The target is the prolow-density lipoprotein receptor-related protein 1-like beta-propeller domain-containing protein from Paenibacillus selenitireducens.

Target sequence: MLDTASGAVKTIVNQKVLDVRLHQGSFYYTVNAKAIDYQAGVLYEYKIATGQNKKRSEHSVSTYYVGGAGAYYTADGYEPGLYRMNSDGSSTRLAADNIRNMIVAENGVAYTLTYESGIYTVK

Starting minibinder: GERRRVRIGDDPEERRILEAFEALFDFLFDLIQRLEREANYAAGNPEARRRRRRLLEAVQELAFSIFLALLEEFQRSAERRRRRRRR

Folding the sequences together gives this model.
């Protein structure tokens, strides 16, 4: 069943979006393919109350989390790593690695790497 | 921010334990992703969506606590090995 939030985002951005999530009055999504004013794989935030649409990552995103514990994404490509989304719209690069999986919690992020063994945390 | 990590040492038991926890990490990550999807697509029931969100957050906190405890134990073990080498 099509999510009402997903449908609204598709209408606004002309249907090239993936992995839509709703958090605190915003829809977060990645764009499937390059389109006018959108870069493929990049994470965007659509604020429902204002209709404002903001780019939240500079590079293609593999996975992201938005919730009570904060907002984070993993990026691939030119500058791979784990990033925190800040309230002012910027991102902070917390780890400069190829991230396999991440688990976000209130007191930090645990993650594993694609090309080497190990379990890591960052706060 | 502060970064902490576990390194694989030459101790076969530590390697076996780490590999088991890496498998657990993958399982918990997949479970969390499934729970997020269920919370996002609860069938128009705000109460059900809230319950699923609380479950998701509880699982995230538990998982993080498990891996943090593992990291602390491995860091203590690595410190013990470093002190022995100084002798």
């Amino acid at each position: 069943m099509l999510d009402t939030a997903s449908g609204a985002v598709k209408t606004i951005v002309n249907q090239k979006v993936l992995d839509v999530r709703l958090h605190q009055g915003s829809f977060y999504y990645t764009v499937n393919a390059k389109a006018i004013d959108y870069q493929a794989g990049v994470l965007y935030e659509y604020k429902i109350a204002t209709g404002q649409n903001k780019k939240r990552s500079e590079h293609s995103v593999s996975t992201y989390y938005v919730g009570g514990a904060g907002a984070y994404y993993t990026a691939d490509g030119y500058e791979p790593g784990l990033y925190r989304m800040n309230s002012d719209g910027s991102s902070t690069r917390l780890a400069a690695d190829n991230i396999r999986n991440m688990i976000v919690a209130e007191n930090g992020v645990a993650y594993t790497l694609t090309y080497e063994s190990g379990i890591y945390t960052v706060k | 921010g502060e970064r902490r990590r576990v390194r694989i040492g030459d101790d076969p038991e530590e390697r076996r334990i780490l590999e088991a926890f890496e498998a657990l990490f993958d399982f918990l990550f997949d479970l969390i992703q499934r729970l997020e999807r269920e919370a996002n697509y609860a069938a128009g029931n705000p109460e059900a969506r809230r319950r699923r969100r609380r479950l998701l957050e509880a699982v995230q906190e538990l998982a993080f606590s498990i891996f943090l405890a593992l990291l602390e134990e491995f860091q203590r073990s690595a410190e013990r090995r470093r002190r022995r080498r100084r002798r």

Every structure and outcome here is computed, so better and poorer refer to predictions, not to measured affinities.

What does Asp26Tyr, in the binder's first helix, do?

Result: Predicted affinity decreases sharply. Asp26 forms a salt bridge with target Arg100 and a hydrogen bond to Asn101. Tyrosine lies against both and hydrogen bonds to target Thr112, but the binder shifts. The new contacts apparently cannot replace a compact, negative partner for the arginine. The starting sequence remains the working design.

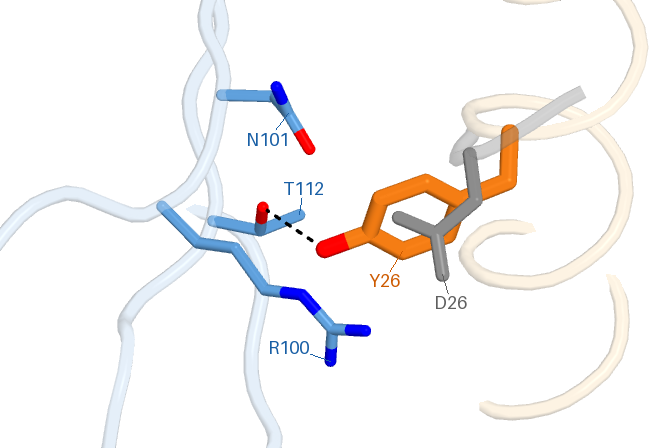
Asp26Tyr, with the old side chain in gray, the new one in orange and target Arg100, Asn101 and Thr112 in blue. Dashes in these pictures mark polar contacts in a single prediction; the text counts only contacts that most of the models share.

How do Arg3Glu in the binder's strand and Arg53Gln and Leu55Ala in its second helix fare together?

Result: The variant is a poorer predicted binder. Glu3 keeps a hydrogen bond to target Tyr111, but replaces the salt bridge to Asp97 with a pairing of like charges. Gln53 loses the arginine's hydrogen bond to the backbone of target Val66, and neither residue at 55 makes steady contact. Either lost interaction could be responsible.

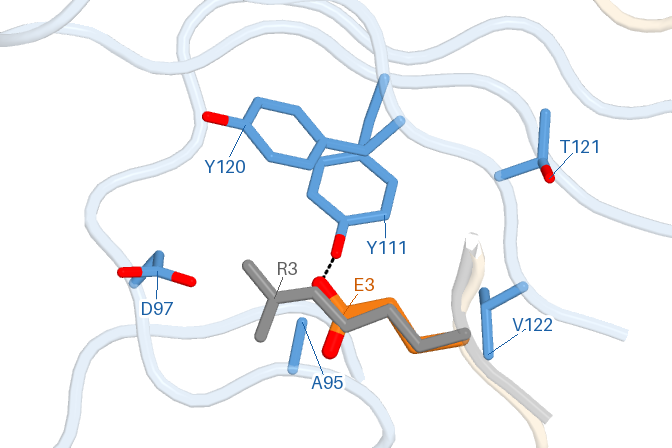
Arg3Glu near target Asp97, Tyr111 and Tyr120.

What happens with Arg5Lys, also in the strand?

Result: It is predicted to weaken binding greatly. Both side chains are positive and rest against target Tyr120, but the backbone hydrogen bond between binder Glu2 and target Lys123 disappears. Arginine's flat tip may suit the aromatic ring better and steady the strand, though the contacts hardly explain so large a drop.

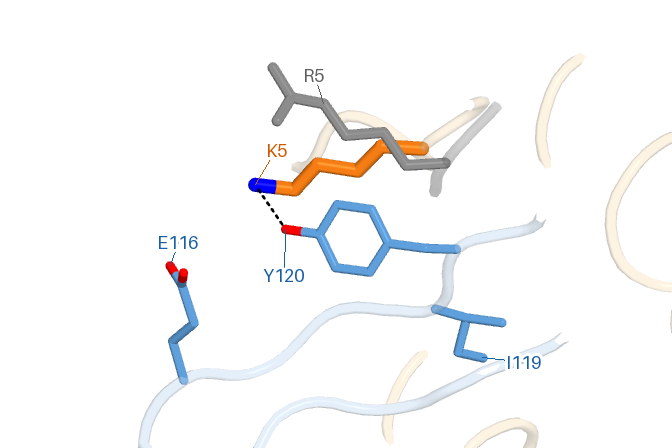
Arg5Lys with target Glu116, Ile119 and Tyr120.

What comes of combining Phe29Val, Ile32Arg and Glu61Asp across the helices?

Result: Predicted affinity decreases. Val29 trades the phenylalanine's contact with target Met102 for one with Ile103, while Arg32 gives up the isoleucine's hydrophobic contact with Ile103. The shorter Asp61 no longer reaches target Ala105 or the backbone of Glu106. The binder also shifts, and no single edit can be blamed.

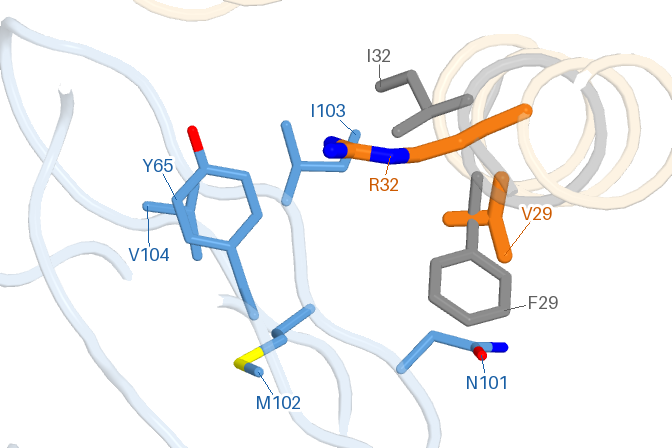
Phe29Val and Ile32Arg near target Asn101, Met102 and Ile103.

How does Leu28Ile, in the first helix, compare?

Result: This is a much poorer predicted binder. Both residues only graze target Ile103, so the contacts offer no explanation. Isoleucine branches close to the backbone and may fit less comfortably in the helix.

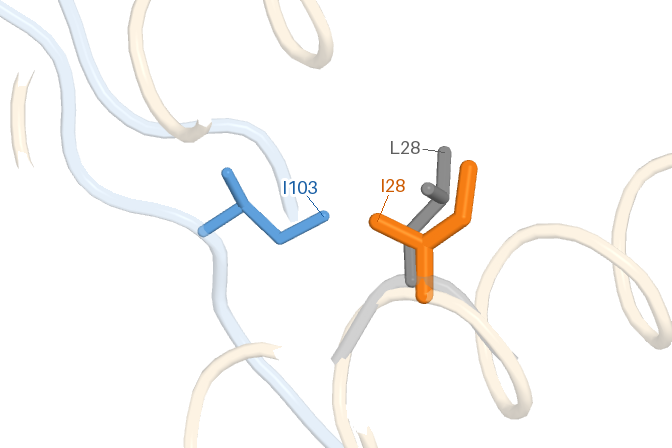
Leu28Ile beside target Ile103.

What is the effect of Glu22Gln in the same helix?

Result: Predicted affinity falls steeply. Glu22 hydrogen bonds to Ser117 and the backbone of Gly118 in a target loop, and lies against Ile119. Glutamine only brushes these residues, and binder Leu18 loses contact with Ile119 too. The loop seems to prefer a charged hydrogen bond acceptor to a neutral amide of similar size.

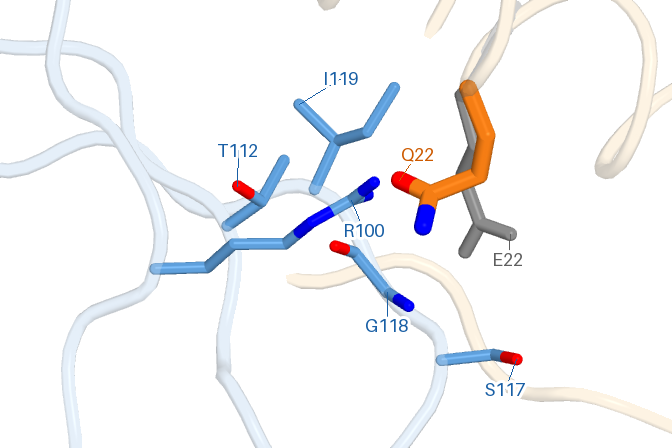
Glu22Gln with target Arg100, Ser117, Gly118 and Ile119.

What does Arg3Gln do by itself?

Result: It is predicted to weaken binding. The salt bridge to target Asp97 and the hydrogen bond to Tyr111 both go, and glutamine only skims Ala95, Tyr111, Thr121 and Val122. It seems to give up arginine's interactions without supplying a firm alternative.

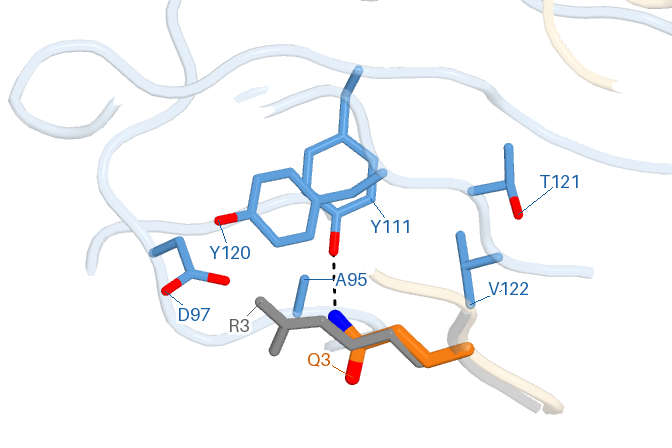
Arg3Gln among target Ala95, Asp97, Tyr111 and Val122.

How do the helix edits Phe29His, Glu57Lys and Phe64Ser perform together?

Result: Predicted affinity decreases greatly. The binder can no longer be placed reliably, so its new contacts are unknown. In the working design, Phe29 covers target Asn101 and Met102, Glu57 just reaches Gly68, and Phe64 spreads over Ala105, Asn107 through Ala110, and Thr121. Losing that broad ring contact is a plausible cause, but it is not tested alone.

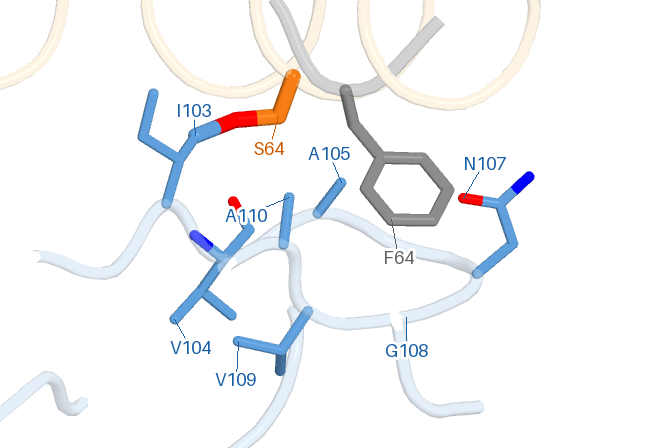
Phe64Ser with target Ala105, Gly108, Val109 and Ala110.

And Phe64Trp alone?

Result: The variant is a far poorer predicted binder, again without a trustworthy pose. Phenylalanine sits close to small target residues, including Ala105, Gly108 and Ala110. Tryptophan's wider, fused rings may not fit that space.

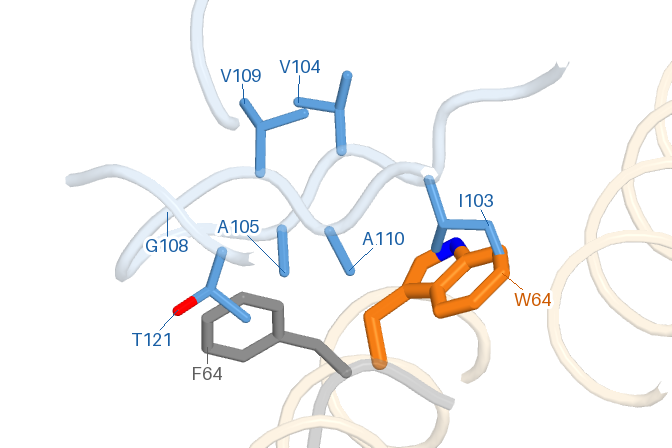
Phe64Trp laid onto the working design's pose, near target Ala105, Gly108, Ala110 and Thr121.

What follows from Gly1Ser at the binder's tip, with Phe29Tyr and Glu36Gln in the first helix?

Result: Predicted affinity increases, and this becomes the working design. Ser1, like glycine, makes only glancing contact around target Lys123. Tyr29 keeps a ring against target Asn101 and adds a hydroxyl capable of hydrogen bonding. Gln36 stays against target Arg21 and Tyr65, exchanging the salt bridge to Arg21 for a hydrogen bond. That salt bridge appears dispensable, though the gain belongs to the edits as a group.

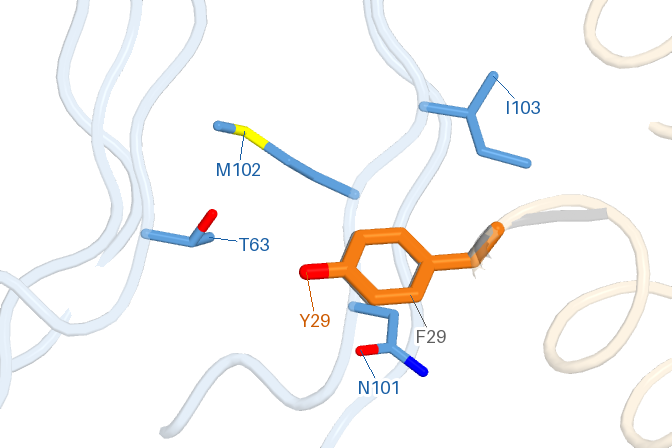
Phe29Tyr with target Thr63, Asn101, Met102 and Ile103.

What does Phe25Gln, in the first helix, do to this design?

Result: It is predicted to weaken binding severely, and no dependable pose emerges. Phe25 nestles among target Asn101 through Ile103, Ala110 through Thr112, and Ile119. A flexible, polar glutamine is probably ill suited to filling this largely hydrophobic site.

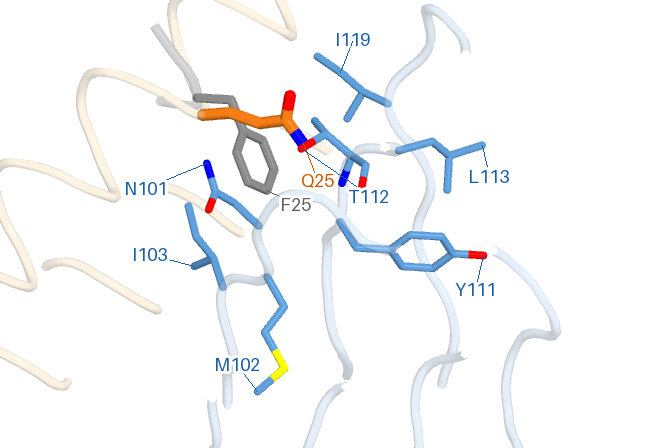
Phe25Gln laid onto the working design's pose, among target Met102, Ile103, Tyr111 and Ile119.

How does Gln60Phe fare in the second helix?

Result: Predicted affinity drops sharply, leaving the binder's placement uncertain. Gln60 both rests against target Tyr65 and hydrogen bonds to it. Phenylalanine cannot make that bond, and its rigid ring may crowd the site.

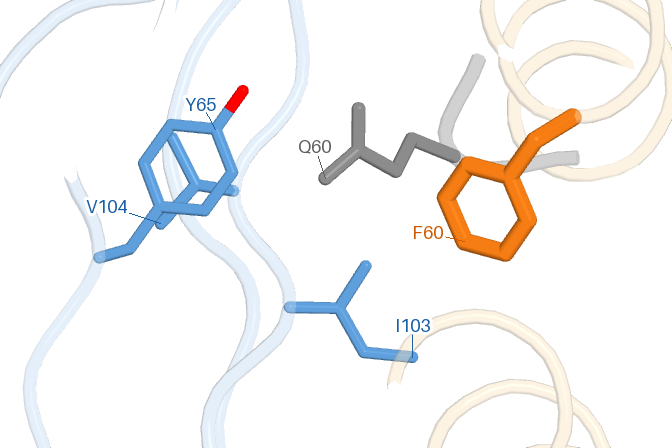
Gln60Phe with target Tyr65, Ile103 and Val104.

What about Val6Ile, in the loop after the binder's strand?

Result: Predicted affinity is about the same. Val6 lies against target Ile119 and shares a backbone hydrogen bond with it, whereas Ile6 makes only light contact. Why that loss costs so little is unclear. The working design keeps valine.

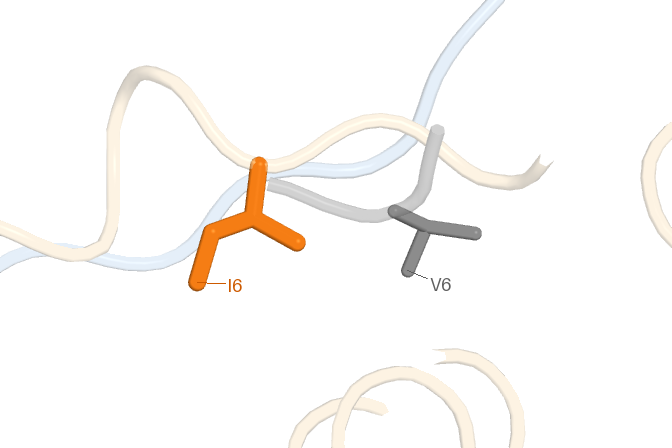
Val6Ile with the old binder laid onto the new pose and no target residue near enough to draw.

What happens with Phe21Trp in the first helix?

Result: The variant is a poorer predicted binder. Either ring merely brushes target Ile119, but neighboring binder Glu22 loses its hydrogen bond to target Ser117. The extra bulk may disturb the fit at this loop while adding no useful contact.

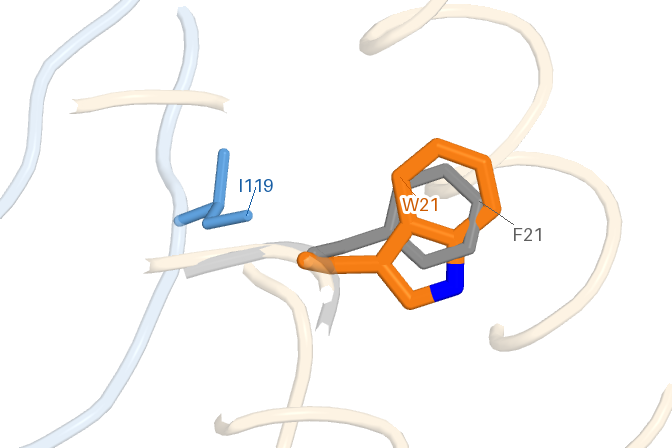
Phe21Trp beside target Ile119.

How does Phe64Tyr compare?

Result: Predicted binding is essentially unchanged. Tyrosine covers the same target patch as phenylalanine and adds a hydrogen bond to the backbone of Asn107. Set beside the tryptophan variant, this suggests that a single ring fits, with or without a hydroxyl. Phe64 stays.

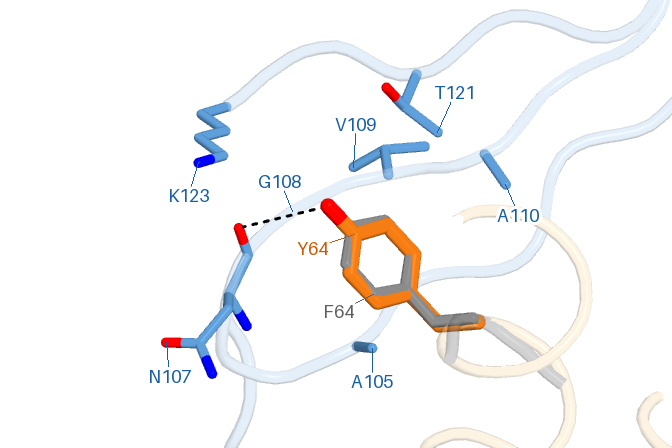
Phe64Tyr with target Ala105, Asn107, Gly108 and Ala110.

What is the effect of Asn40Phe, farther along the first helix?

Result: Predicted affinity decreases. Asn40 has no lasting contact with the target, while phenylalanine reaches target Ala5, Arg21 and Leu22. Binder Tyr41 loses contact with target Asp3, but that also happens in the neutral Val6Ile and Phe64Tyr variants. The contacts leave this decline unexplained.

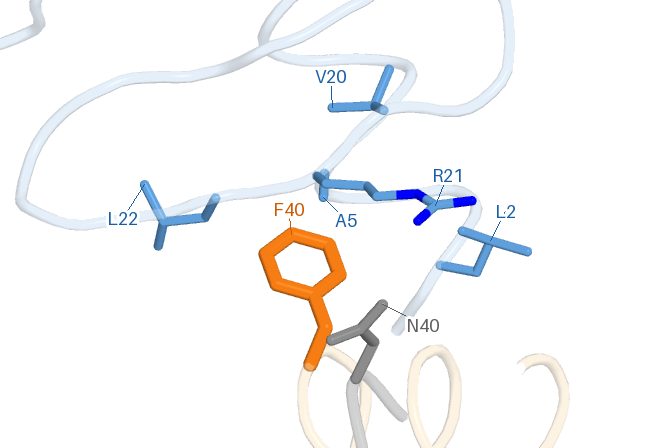
Asn40Phe with target Ala5, Arg21 and Leu22.

What does Arg3Ile do in the strand?

Result: It is predicted to strengthen binding and joins the working design. Isoleucine gives up arginine's contacts with target Asp97, Tyr111 and Tyr120, settling against Ala95 and Val122 instead. Binder Leu71 also gains contact with target Thr121. A branched hydrophobic residue suits both a strand and these nonpolar neighbors, which may explain why it outweighs the lost salt bridge when glutamine does not.

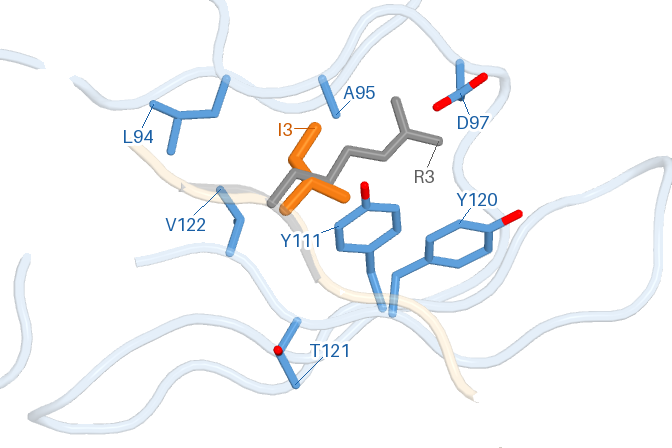
Arg3Ile among target Ala95, Asp97, Tyr111 and Val122.

How does Leu18Phe fare in the first helix?

Result: Predicted affinity holds roughly level. The ring keeps leucine's contact with target Ile119 and extends to Gly118. Elsewhere, binder Phe25 loses contact with target Met102, Glu22 sits less closely against Ser117, and Tyr29 loses a hydrogen bond it has formed with target Thr63. Gains and losses may cancel, and Leu18 is retained.

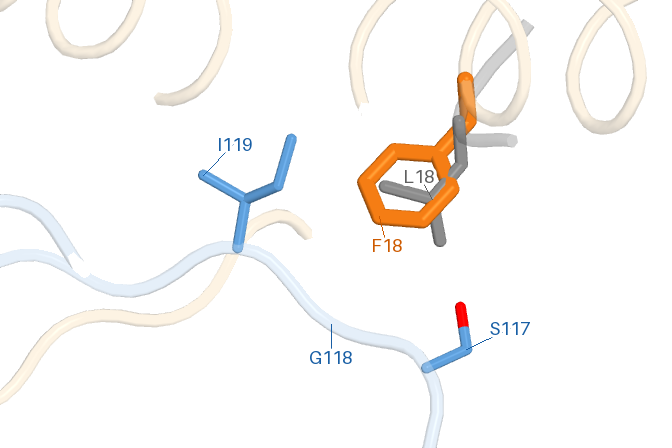
Leu18Phe with target Ser117, Gly118 and Ile119.

What happens with Ile3Pro?

Result: This is a poorer predicted binder. Proline only grazes target Ala95 and Val122, and the backbone hydrogen bond from binder Glu2 to target Lys123 is lost. Proline's constrained backbone probably distorts the strand pairing, so being nonpolar is not enough here.

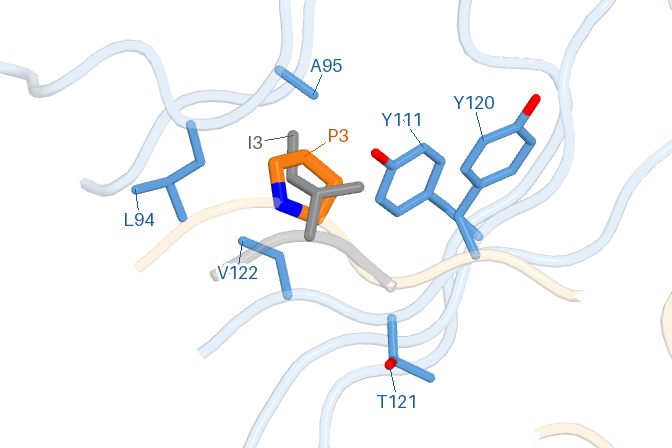
Ile3Pro near target Ala95, Tyr111 and Val122.

The best design overall carries Gly1Ser, Arg3Ile, Phe29Tyr and Glu36Gln. It is a much better predicted binder than the start, with a confidently modelled interface.

Final minibinder: SEIRRVRIGDDPEERRILEAFEALFDFLYDLIQRLQREANYAAGNPEARRRRRRLLEAVQELAFSIFLALLEEFQRSAERRRRRRRR

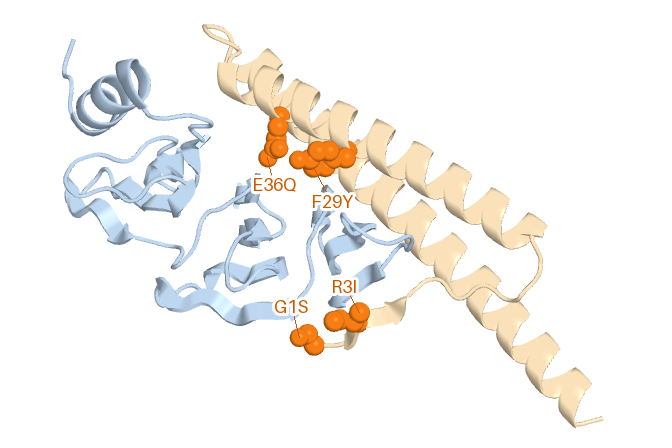
The whole final complex, with the target pale blue, the binder pale orange and the side chains that differ from the start as orange spheres.

For this target, the predictions favor a binder that pairs a short strand with the target's backbone while two helices cover the adjoining surface. Binder Glu2, Arg4 and Val6 make backbone hydrogen bonds to target Lys123, Thr121 and Ile119. Between them, position 3 does best with a branched hydrophobic side chain against target Ala95 and Val122, and position 5 with arginine against target Tyr120.

On the helices, the predictions favor phenylalanine at 25, in the hydrophobic site around target Ile103 and Ile119, and phenylalanine or tyrosine at 64, over target Ala105 and Ala110. The polar partners are specific too: binder Glu22 for the target's Ser117 loop, Asp26 for target Arg100 and Asn101, and Gln60 for target Tyr65. Binder Tyr29 and Gln36 hydrogen bond to target Thr63 and Arg21, though their individual value is untested.

The predictions disfavor proline in the strand, tryptophan at 21 or 64, glutamine at 25, and aromatic rings in place of the polar residues at 26, 40 and 60. Even the conservative edits Arg5Lys, Glu22Gln and Leu28Ile carry large predicted costs, so a similar side chain is no guarantee of a similar fit.